# Redesigning a minibinder for a ParB/Sulfiredoxin domain protein

The target is a ParB/Sulfiredoxin domain-containing protein from Methylobacteriaceae.

Target sequence: MNADEIRLMSPLDLRPTEQIIPGRVRDVIAMIVTRQAWTQPICLERTTFAILDGHHRHAAAIQLGLGRVPVRILAYDDVALTSWRAEIRPTREDVLRRARAGELYPPKTTRHFFEAKASETFCLQALLW

Starting binder: NLIRFLLAMTPEQVKAFFAFIDSHAADDDLEAKVRAYIRENGLARLTRYFDPDFFERLRRLFQ

In silico complex, binder last:
């Protein structure tokens, strides 16, 4: 599997690890629709397809009924993990366990850092199926 | 077909539509109000995108 390559995947195959904020999902939907484009891929861990970044974009895709979303697949060894919250110290193991079990952290819990990559723009029409 | 409905509008039309739905999302008669809205705003041709799940999906966007 080519790490770090942008791919198209069904949003149904992705595993969230954090709860979403409903108002923010609506803002993301409005932005995607008015641009008619998707620019920032959802970042996933390679073994579980756990969402490392892009929970609100994932929820937006589900609600819009998109058939595919752009994803960037990362090896967790290449990703730094810290926390937005003082009272929660997430670990890679717990993130992946939650992804598999469907047991979500509160919103804005995990904070992932990884090497930036030039983004590709996908016409929203290409993502309908 | 909700996404196709939204893509058939200009960005200005989408913003106005979302503002309208924000005002009416909890209304029992949302479907009737949306149909009146698109008729009043010259968008009547977009009713072709109203599939059986359209209004349920629309409500979910604003929950």
């Amino acid at each position: 599997m080519n790490a770090d390559e942008i791919r198209l995947m069904s949003p149904l195959d992705l595993r969230p690890t954090e709860q979403i904020i409903p108002g923010r999902v609506r803002d993301v939907i409005a932005m995607i629709v008015t641009r008619q484009a998707w620019t920032q891929p959802i970042c996933l861990e390679r073994t579980t397809f756990a969402i490392l970044d892009g929970h609100h974009r994932h929820a937006a895709a589900i609600q819009l009924g998109l058939g595919r979303v752009p994803v960037r697949i990362l090896a967790y060894d290449d990703v730094a993990l810290t926390s937005w919250r003082a009272e929660i110290r997430p670990t890679r193991e717990d993130v992946l366990r939650r992804a598999r079990a469907g047991e979500l952290y509160p919103p804005k819990t995990t904070r992932h850092f990884f090497e930036a990559k030039a983004s590709e723009t996908f016409c929203l029409q290409a993502l309908l199926w | 077909n909700l996404i196709r409905f939204l893509l058939a509008m200009t960005p200005e039309q989408v913003k106005a539509f979302f503002a309208f739905i924000d005002s009416h999302a909890a209304d029992d008669d949302l479907e009737a109000k949306v149909r009146a809205y698109i008729r009043e705003n010259g968008l009547a041709r977009l009713t072709r995108y109203f599939d059986p799940d359209f209004f349920e999906r629309l409500r979910r966007l604003f929950q």

Every structure and outcome here is a computed prediction about the interface, not a measurement.

## R60N

The starting binder has no reliable placement on the target, so its contacts are unknown. After R60 in its fifth helix becomes asparagine, how does predicted binding compare with this baseline?

It is comparable. Removing the positive charge leaves the placement just as unresolved, and the start remains the baseline.

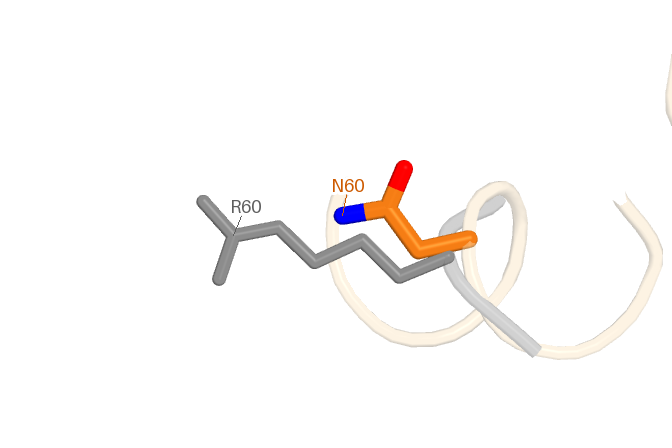
R60N, with the old side chain gray and the new one orange; target residues, blue in close-ups, are too distant to appear here. Throughout, dashed lines are the polar contacts of just the one model drawn; the description keeps to bonds found in a majority of the models.

## L6S

Serine replaces leucine in the binder's first helix. How would you describe the impact on binding?

Negative, the prediction says, so L6 stays. There are no trustworthy contacts to consult, but small, polar serine may give up useful hydrophobic surface.

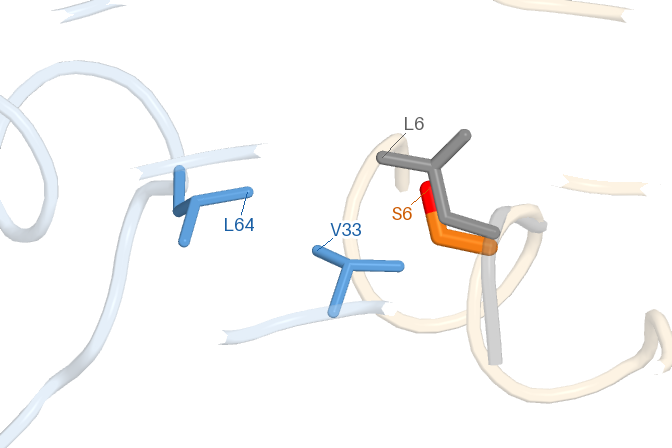
L6S beside target residues V33 and L64.

## I3K+R4K+L6P+V14S

Helix 1 receives two lysines and a proline, and helix 2 a serine. Does this mutant show enhanced affinity over the baseline?

No, predicted affinity is diminished. Its placement is still uncertain. Proline could disrupt the helix, though any of the replacements might contribute.

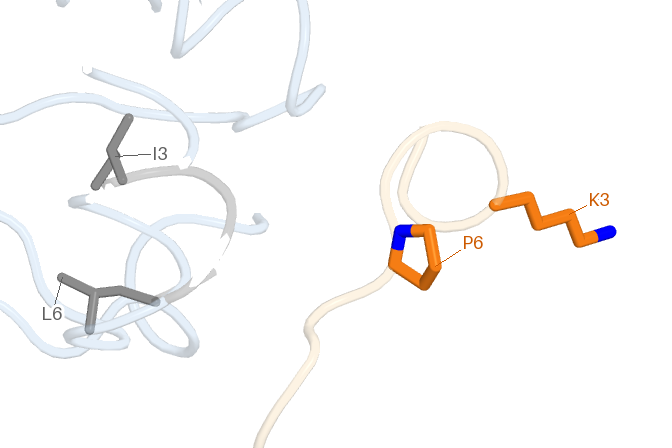
I3K and L6P, with the old binder laid onto the new pose and no target residue in range.

## L7Y+M9T+R57W+L61R

These replacements span helix 1, the following loop and helix 5. Where does the mutant stand relative to the baseline?

Behind it in predicted binding, again without a settled position. Trading hydrophobic side chains for more polar ones may be costly, but no contacts confirm that.

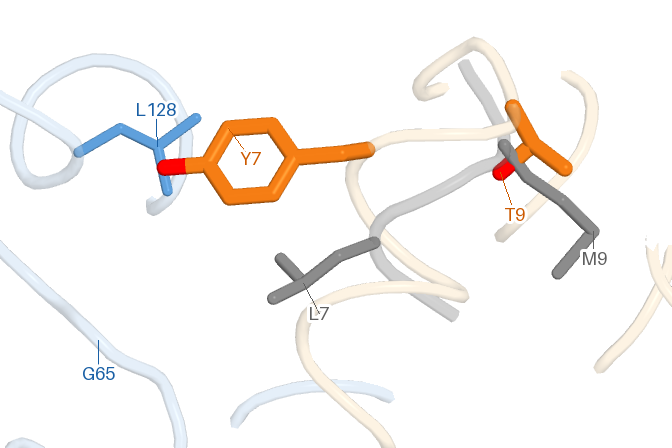
L7Y and M9T with target G65 and L128, the old binder laid onto the new pose.

## L7H+Q63L

With histidine in helix 1 and leucine replacing its terminal glutamine, how does the binder compare with the baseline?

It is predicted to bind worse. With no dependable model of the complex, the cause remains open.

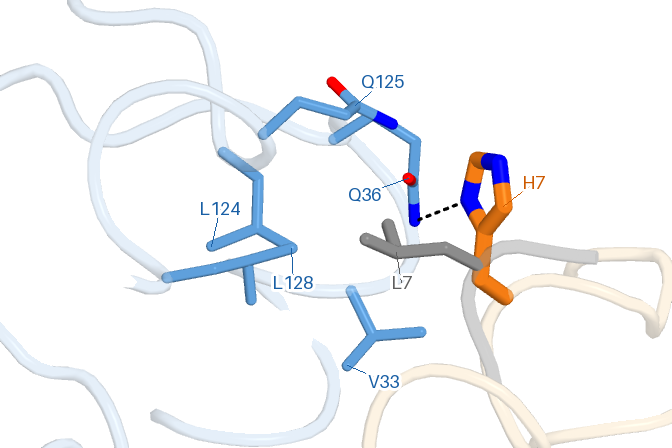
L7H among target V33, Q36, L124, Q125 and L128.

## R60E+Q63R

This pair reverses a charge in helix 5 and ends the binder with arginine. What is the likely impact on binding?

Negligible, by the prediction. Rearranging these charges produces no clear docking position, and the starting design is still the baseline.

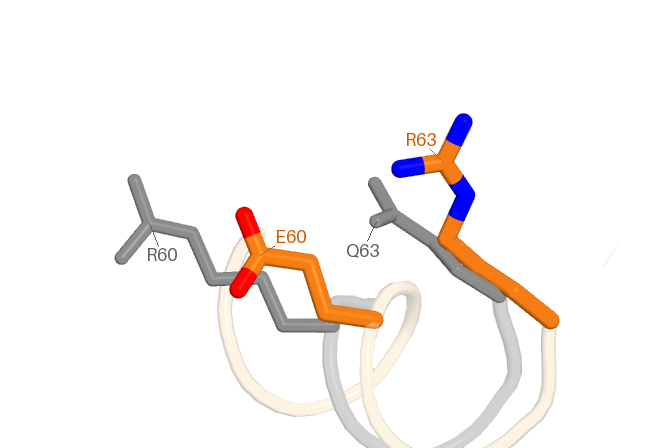
R60E and Q63R, with no target residue near enough to draw.

## L61I

Binder L61, in helix 5, becomes its isomer isoleucine. Is affinity enhanced over the baseline?

Yes, predicted affinity rises, and this mutant becomes the baseline. The binder now has a credible placement, with I61 against target R26, I29 and Q63. Isoleucine branches closer to the backbone than leucine, a shape that may better fit I29 and the nonpolar stems of its two polar neighbors.

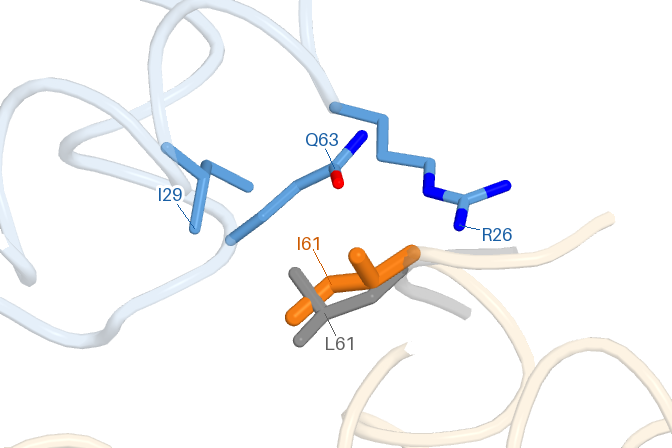
L61I with target R26, I29 and Q63.

## L2I+L6I

In helix 1, L2 has no consistent target contact, while L6 rests against target V33. Where does the binder stand with isoleucine at both positions?

Behind the baseline in predicted binding. Binder I2 only grazes target Q63 and L64, and I6 still meets V33. Elsewhere, binder P11 loses target T34 and I61 loses target Q63, suggesting that the new branching shifts how the binder sits.

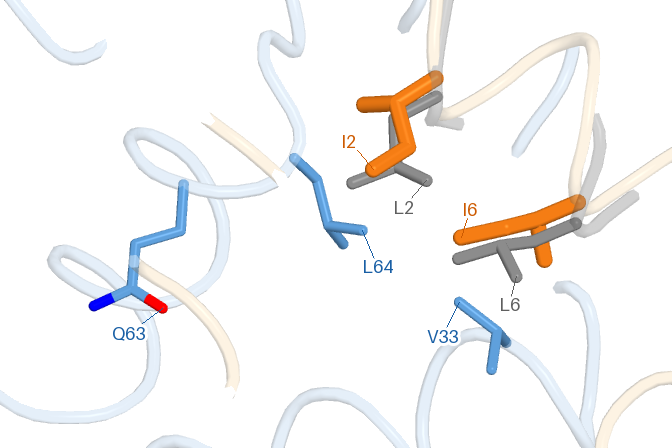
L6I and L2I with target V33, Q63 and L64.

## V14F

V14, in the binder's second helix, lies against target V33 and T34. Following its replacement with phenylalanine, how does binding compare?

The mutant is predicted to bind better and becomes the baseline. F14 covers target A30 and V33, and binder F18 now reaches target R26. The broad ring probably suits the space over the small A30, outweighing the loss of binder P11's contact with target T34 and I61's with target Q63.

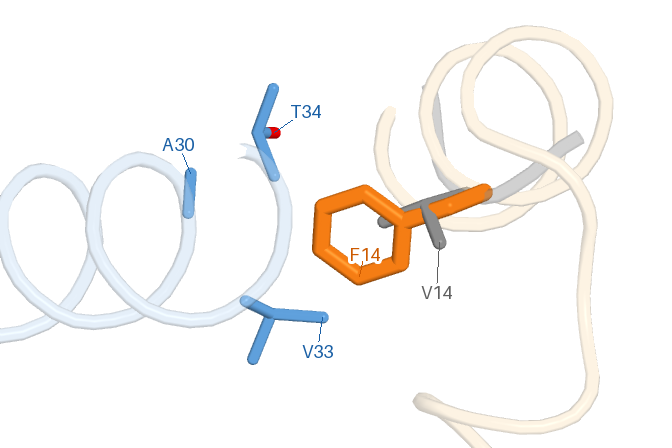
V14F with target A30, V33 and T34.

## F62Y

Binder F62, in helix 5, leans on target R26. Tyrosine adds a hydroxyl to its ring. How would you describe the effect on binding?

Most likely negative, according to the prediction, so F62 stays. Y62 still meets R26, so the contacts don't explain the decline. The hydroxyl may lack a good hydrogen-bonding partner.

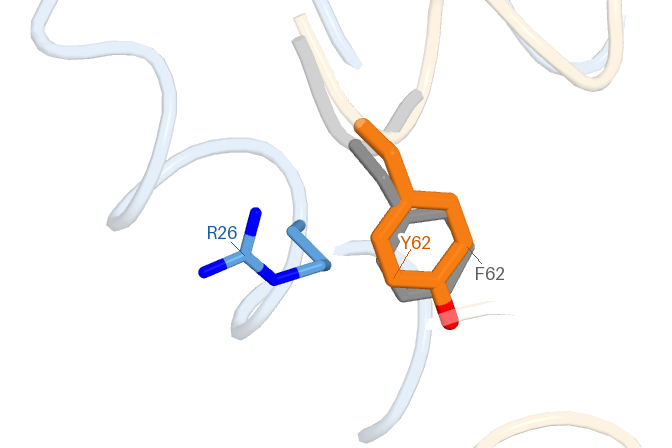
F62Y beside target R26.

## L2V+R57T+I61Y+F62Q

Binder L2 brushes target Q63, and R57 hydrogen-bonds to that residue's backbone. Binder I61 and F62 sit against target I29 and R26, respectively. Does replacing all four enhance affinity?

No, predicted affinity falls sharply, and the binder can no longer be placed reliably. Helix 5 may lose several supports together: threonine lacks arginine's reach, tyrosine is bulkier than isoleucine, and glutamine has no ring.

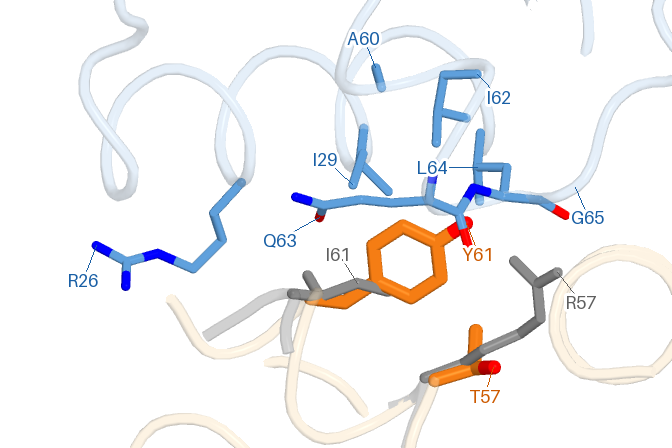
I61Y and R57T, laid onto the earlier pose, with target residues including R26, I29, I62 and Q63.

## L7M+D22E

L7 in helix 1 touches target Q36 and L124, while D22 in helix 2 forms a salt bridge with target R26. With both side chains lengthened, where does the mutant stand?

Ahead in predicted binding, and both replacements carry forward. M7 keeps leucine's partners, adds target Q125 and L128, and makes a backbone hydrogen bond to Q36. E22 has no lasting target contact, and binder F18 loses R26. Methionine's flexible reach is a plausible source of the gain, although it is not tested alone.

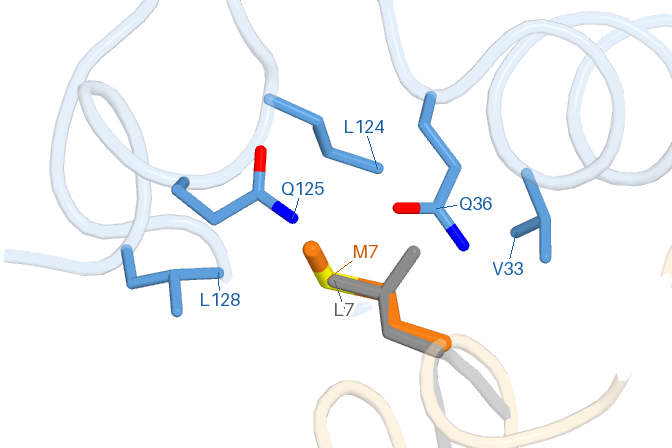
L7M among target V33, Q36, L124, Q125 and L128.

## L6M+M7Q+F18D+F62E

Binder L6 contacts target V33, and M7 spans target Q36, L124, Q125 and L128. Binder F18 meets target I29 and A30, and F62 meets target R26. How does binding compare once all four are replaced?

It is predicted to be far worse, with no convincing placement. Acids might seem suited to the neighborhood of R26, but here they replace aromatic rings, probably sacrificing packing and putting charge against nonpolar surface.

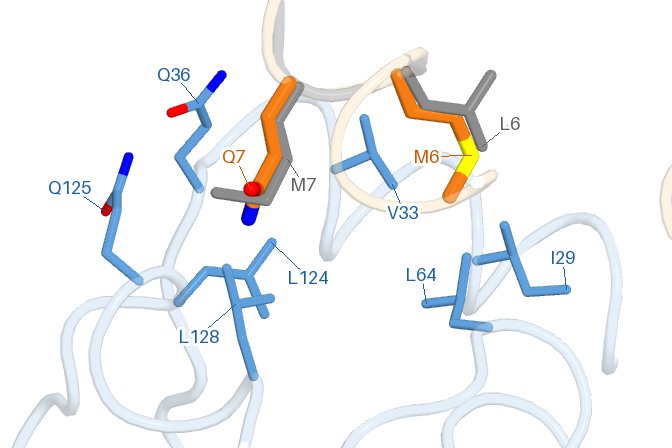
M7Q and L6M, laid onto the earlier pose, with target residues including V33, Q36, L124 and L128.

## L6H

Histidine replaces the helix 1 leucine that rests on target V33. What is the impact on binding?

Strongly negative in the prediction, and the docking becomes uncertain. This lone replacement shows how sensitive position 6 is. Like serine earlier, polar histidine is probably a poor partner for valine's methyl groups.

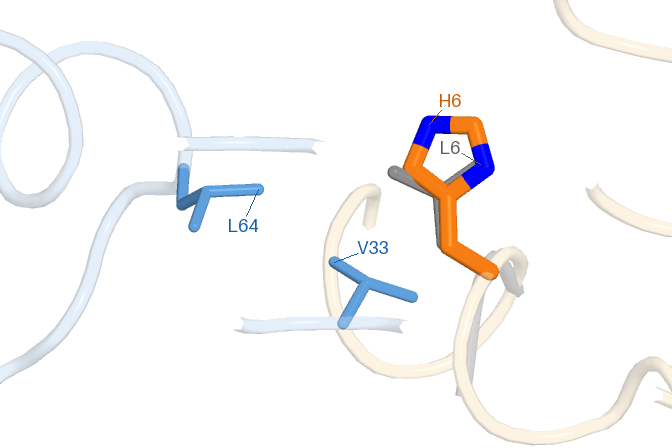
L6H with target V33 and L64.

## I3Y+M7I+F14V+F62Y

Binder I3 nestles among target L64, L66 and L128, and M7 bridges target Q36 and the L124 helix. Binder F14 covers target A30 and V33, while F62 touches target R26. Do these four replacements enhance affinity?

No, computed affinity is greatly diminished, and no reliable complex emerges. F14V undoes an earlier gain and F62Y repeats an earlier loss. The helix 1 replacements may add to the cost by fitting the target's leucines poorly.

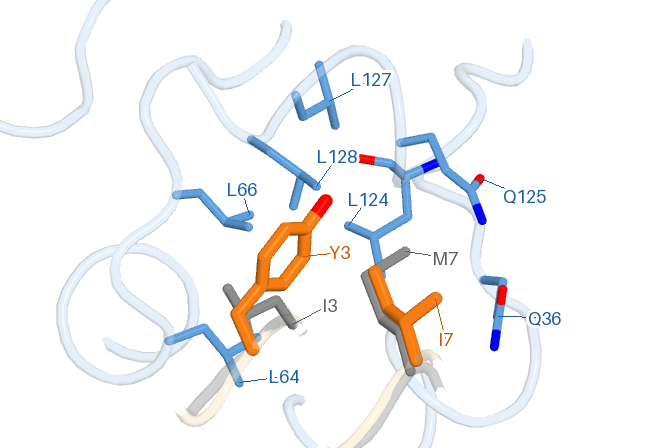
I3Y and M7I, laid onto the earlier pose, with target residues including Q36, L64, L66, L124 and L128.

## I21A+D53T

Neither I21 in helix 2 nor D53 in helix 5 consistently touches the target. Where does the binder stand with alanine and threonine in their places?

Ahead in predicted binding, making this the new baseline. Neither newcomer engages the target, but binder F18 and E22 now lie against target R26, and E22 forms a salt bridge with it. Binder M7 loses target L128. The benefit looks indirect, perhaps arising from a resettling of helix 2.

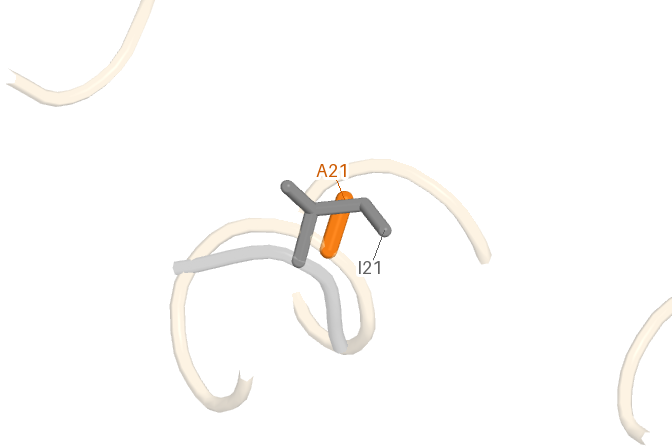
I21A, with no target residue close enough to show.

## I3L+F18L+E22L+R57V

Binder I3 sits among the target's leucines, and F18 covers target R26, I29 and A30. Binder E22 pairs with R26, while R57 hydrogen-bonds to the backbone of target I62 and Q63. With three leucines and a valine instead, how does binding compare?

It is predicted to be much worse, and the binder loses its defined position. The new side chains can form neither the salt bridge nor the hydrogen bonds, suggesting that hydrophobicity alone is not enough here.

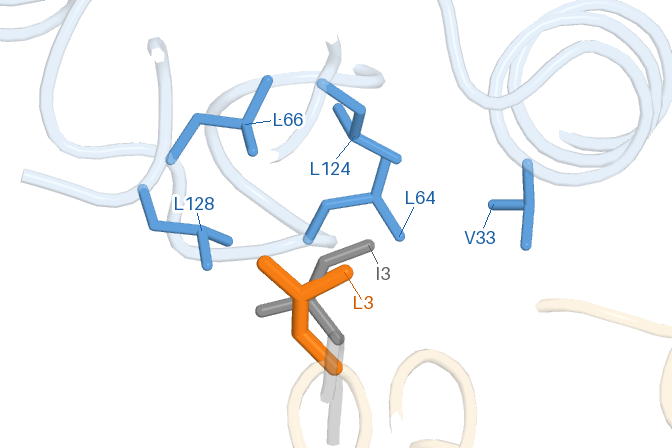
I3L among target V33, L64, L66, L124 and L128.

## N1S+M9L+A25G+L46K

Binder N1, M9 and A25 lie in loops, and L46 in helix 4. Only M9 reaches the target, glancing off Q36. How would you describe the impact of replacing them?

Positive for predicted binding, so all four join the baseline. None holds a target contact. However, binder M7 regains target L128, and I61 adds contact with target Q63 and a backbone hydrogen bond to target R26. Binder E22 stops packing against R26 but keeps its salt bridge. A subtle adjustment of the fold could be responsible, with no single replacement taking the credit.

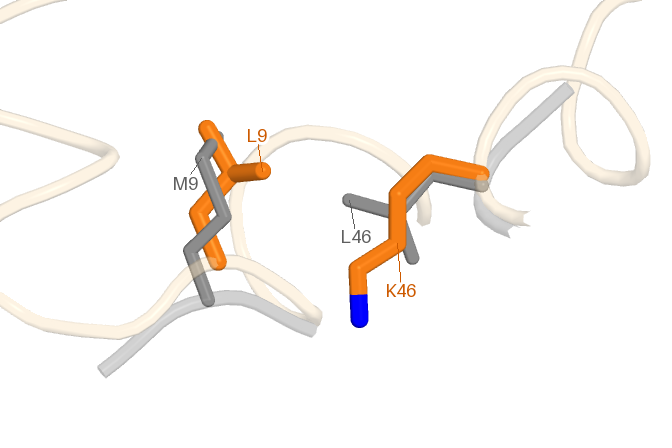
M9L and L46K, with no target residue in range.

## L6V+I61V

Binder L6 meets target V33, while I61 rests against target R26, I29 and Q63. Does shortening both to valine enhance affinity?

No, predicted affinity is diminished, and the baseline stands. Both valines keep the same partners, including the backbone hydrogen bond to R26, but binder M7 no longer packs against target Q36. The smaller side chains may fill the interface less snugly.

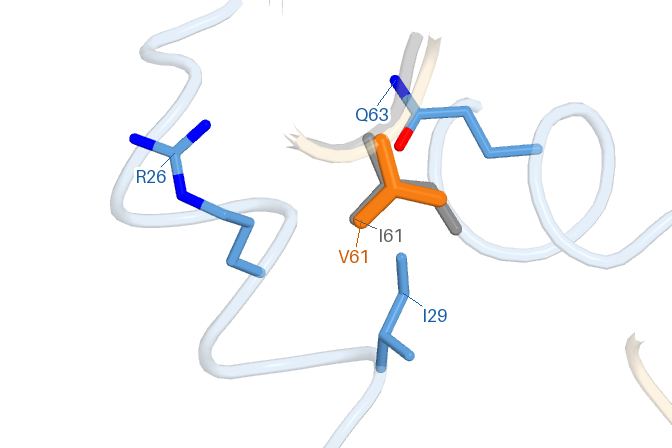
I61V with target R26, I29 and Q63.

## What this target wants from a binder

The best design carries N1S+L7M+M9L+V14F+I21A+D22E+A25G+L46K+D53T+L61I. It has a confidently modelled interface and is predicted to bind far better than the start.

Final binder: SLIRFLMALTPEQFKAFFAFAESHGADDDLEAKVRAYIRENGLARKTRYFDPTFFERLRRIFQ

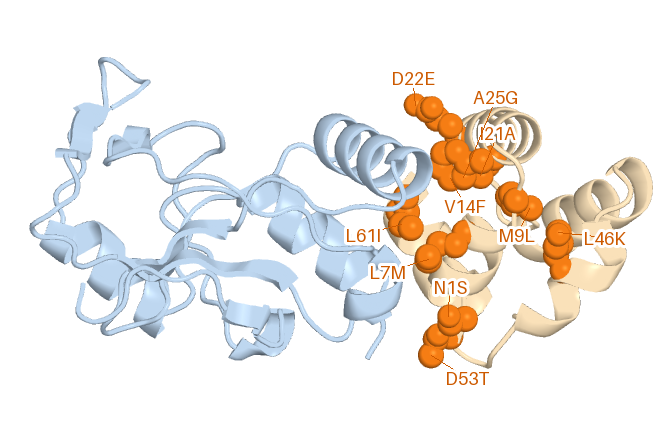
The final complex, with the target pale blue, the binder pale orange and side chains that differ from the start as orange spheres.

The predictions favor a closely fitted hydrophobic face built from three binder helices. In helix 1, I3 meets target L64, L66 and L128, with R4 also resting on L128. Position 6 favors leucine against target V33, and flexible methionine at 7 reaches target Q36, L124, Q125 and L128. Helix 2 supplies phenylalanines at 14 and 18 to cover the target helix from R26 to V33. Helix 5 favors isoleucine at 61 and phenylalanine at 62, both beside target R26.

Polar contacts complete the site: binder E22 offers an acid to target R26, and the long R57 donates a hydrogen bond to the backbone of target I62.

Single replacements support the choices at binder positions 6, 14, 61 and 62, while the rest are inferred from contacts and combined mutants. The predictions argue against polar residues at 6 and tyrosine at 62. Less directly, they disfavor acids in place of the aromatic rings, valine at 6 and 61, and nonpolar replacements for E22 and R57. They also reward some changes away from the interface, which may help the contacting side chains settle into place.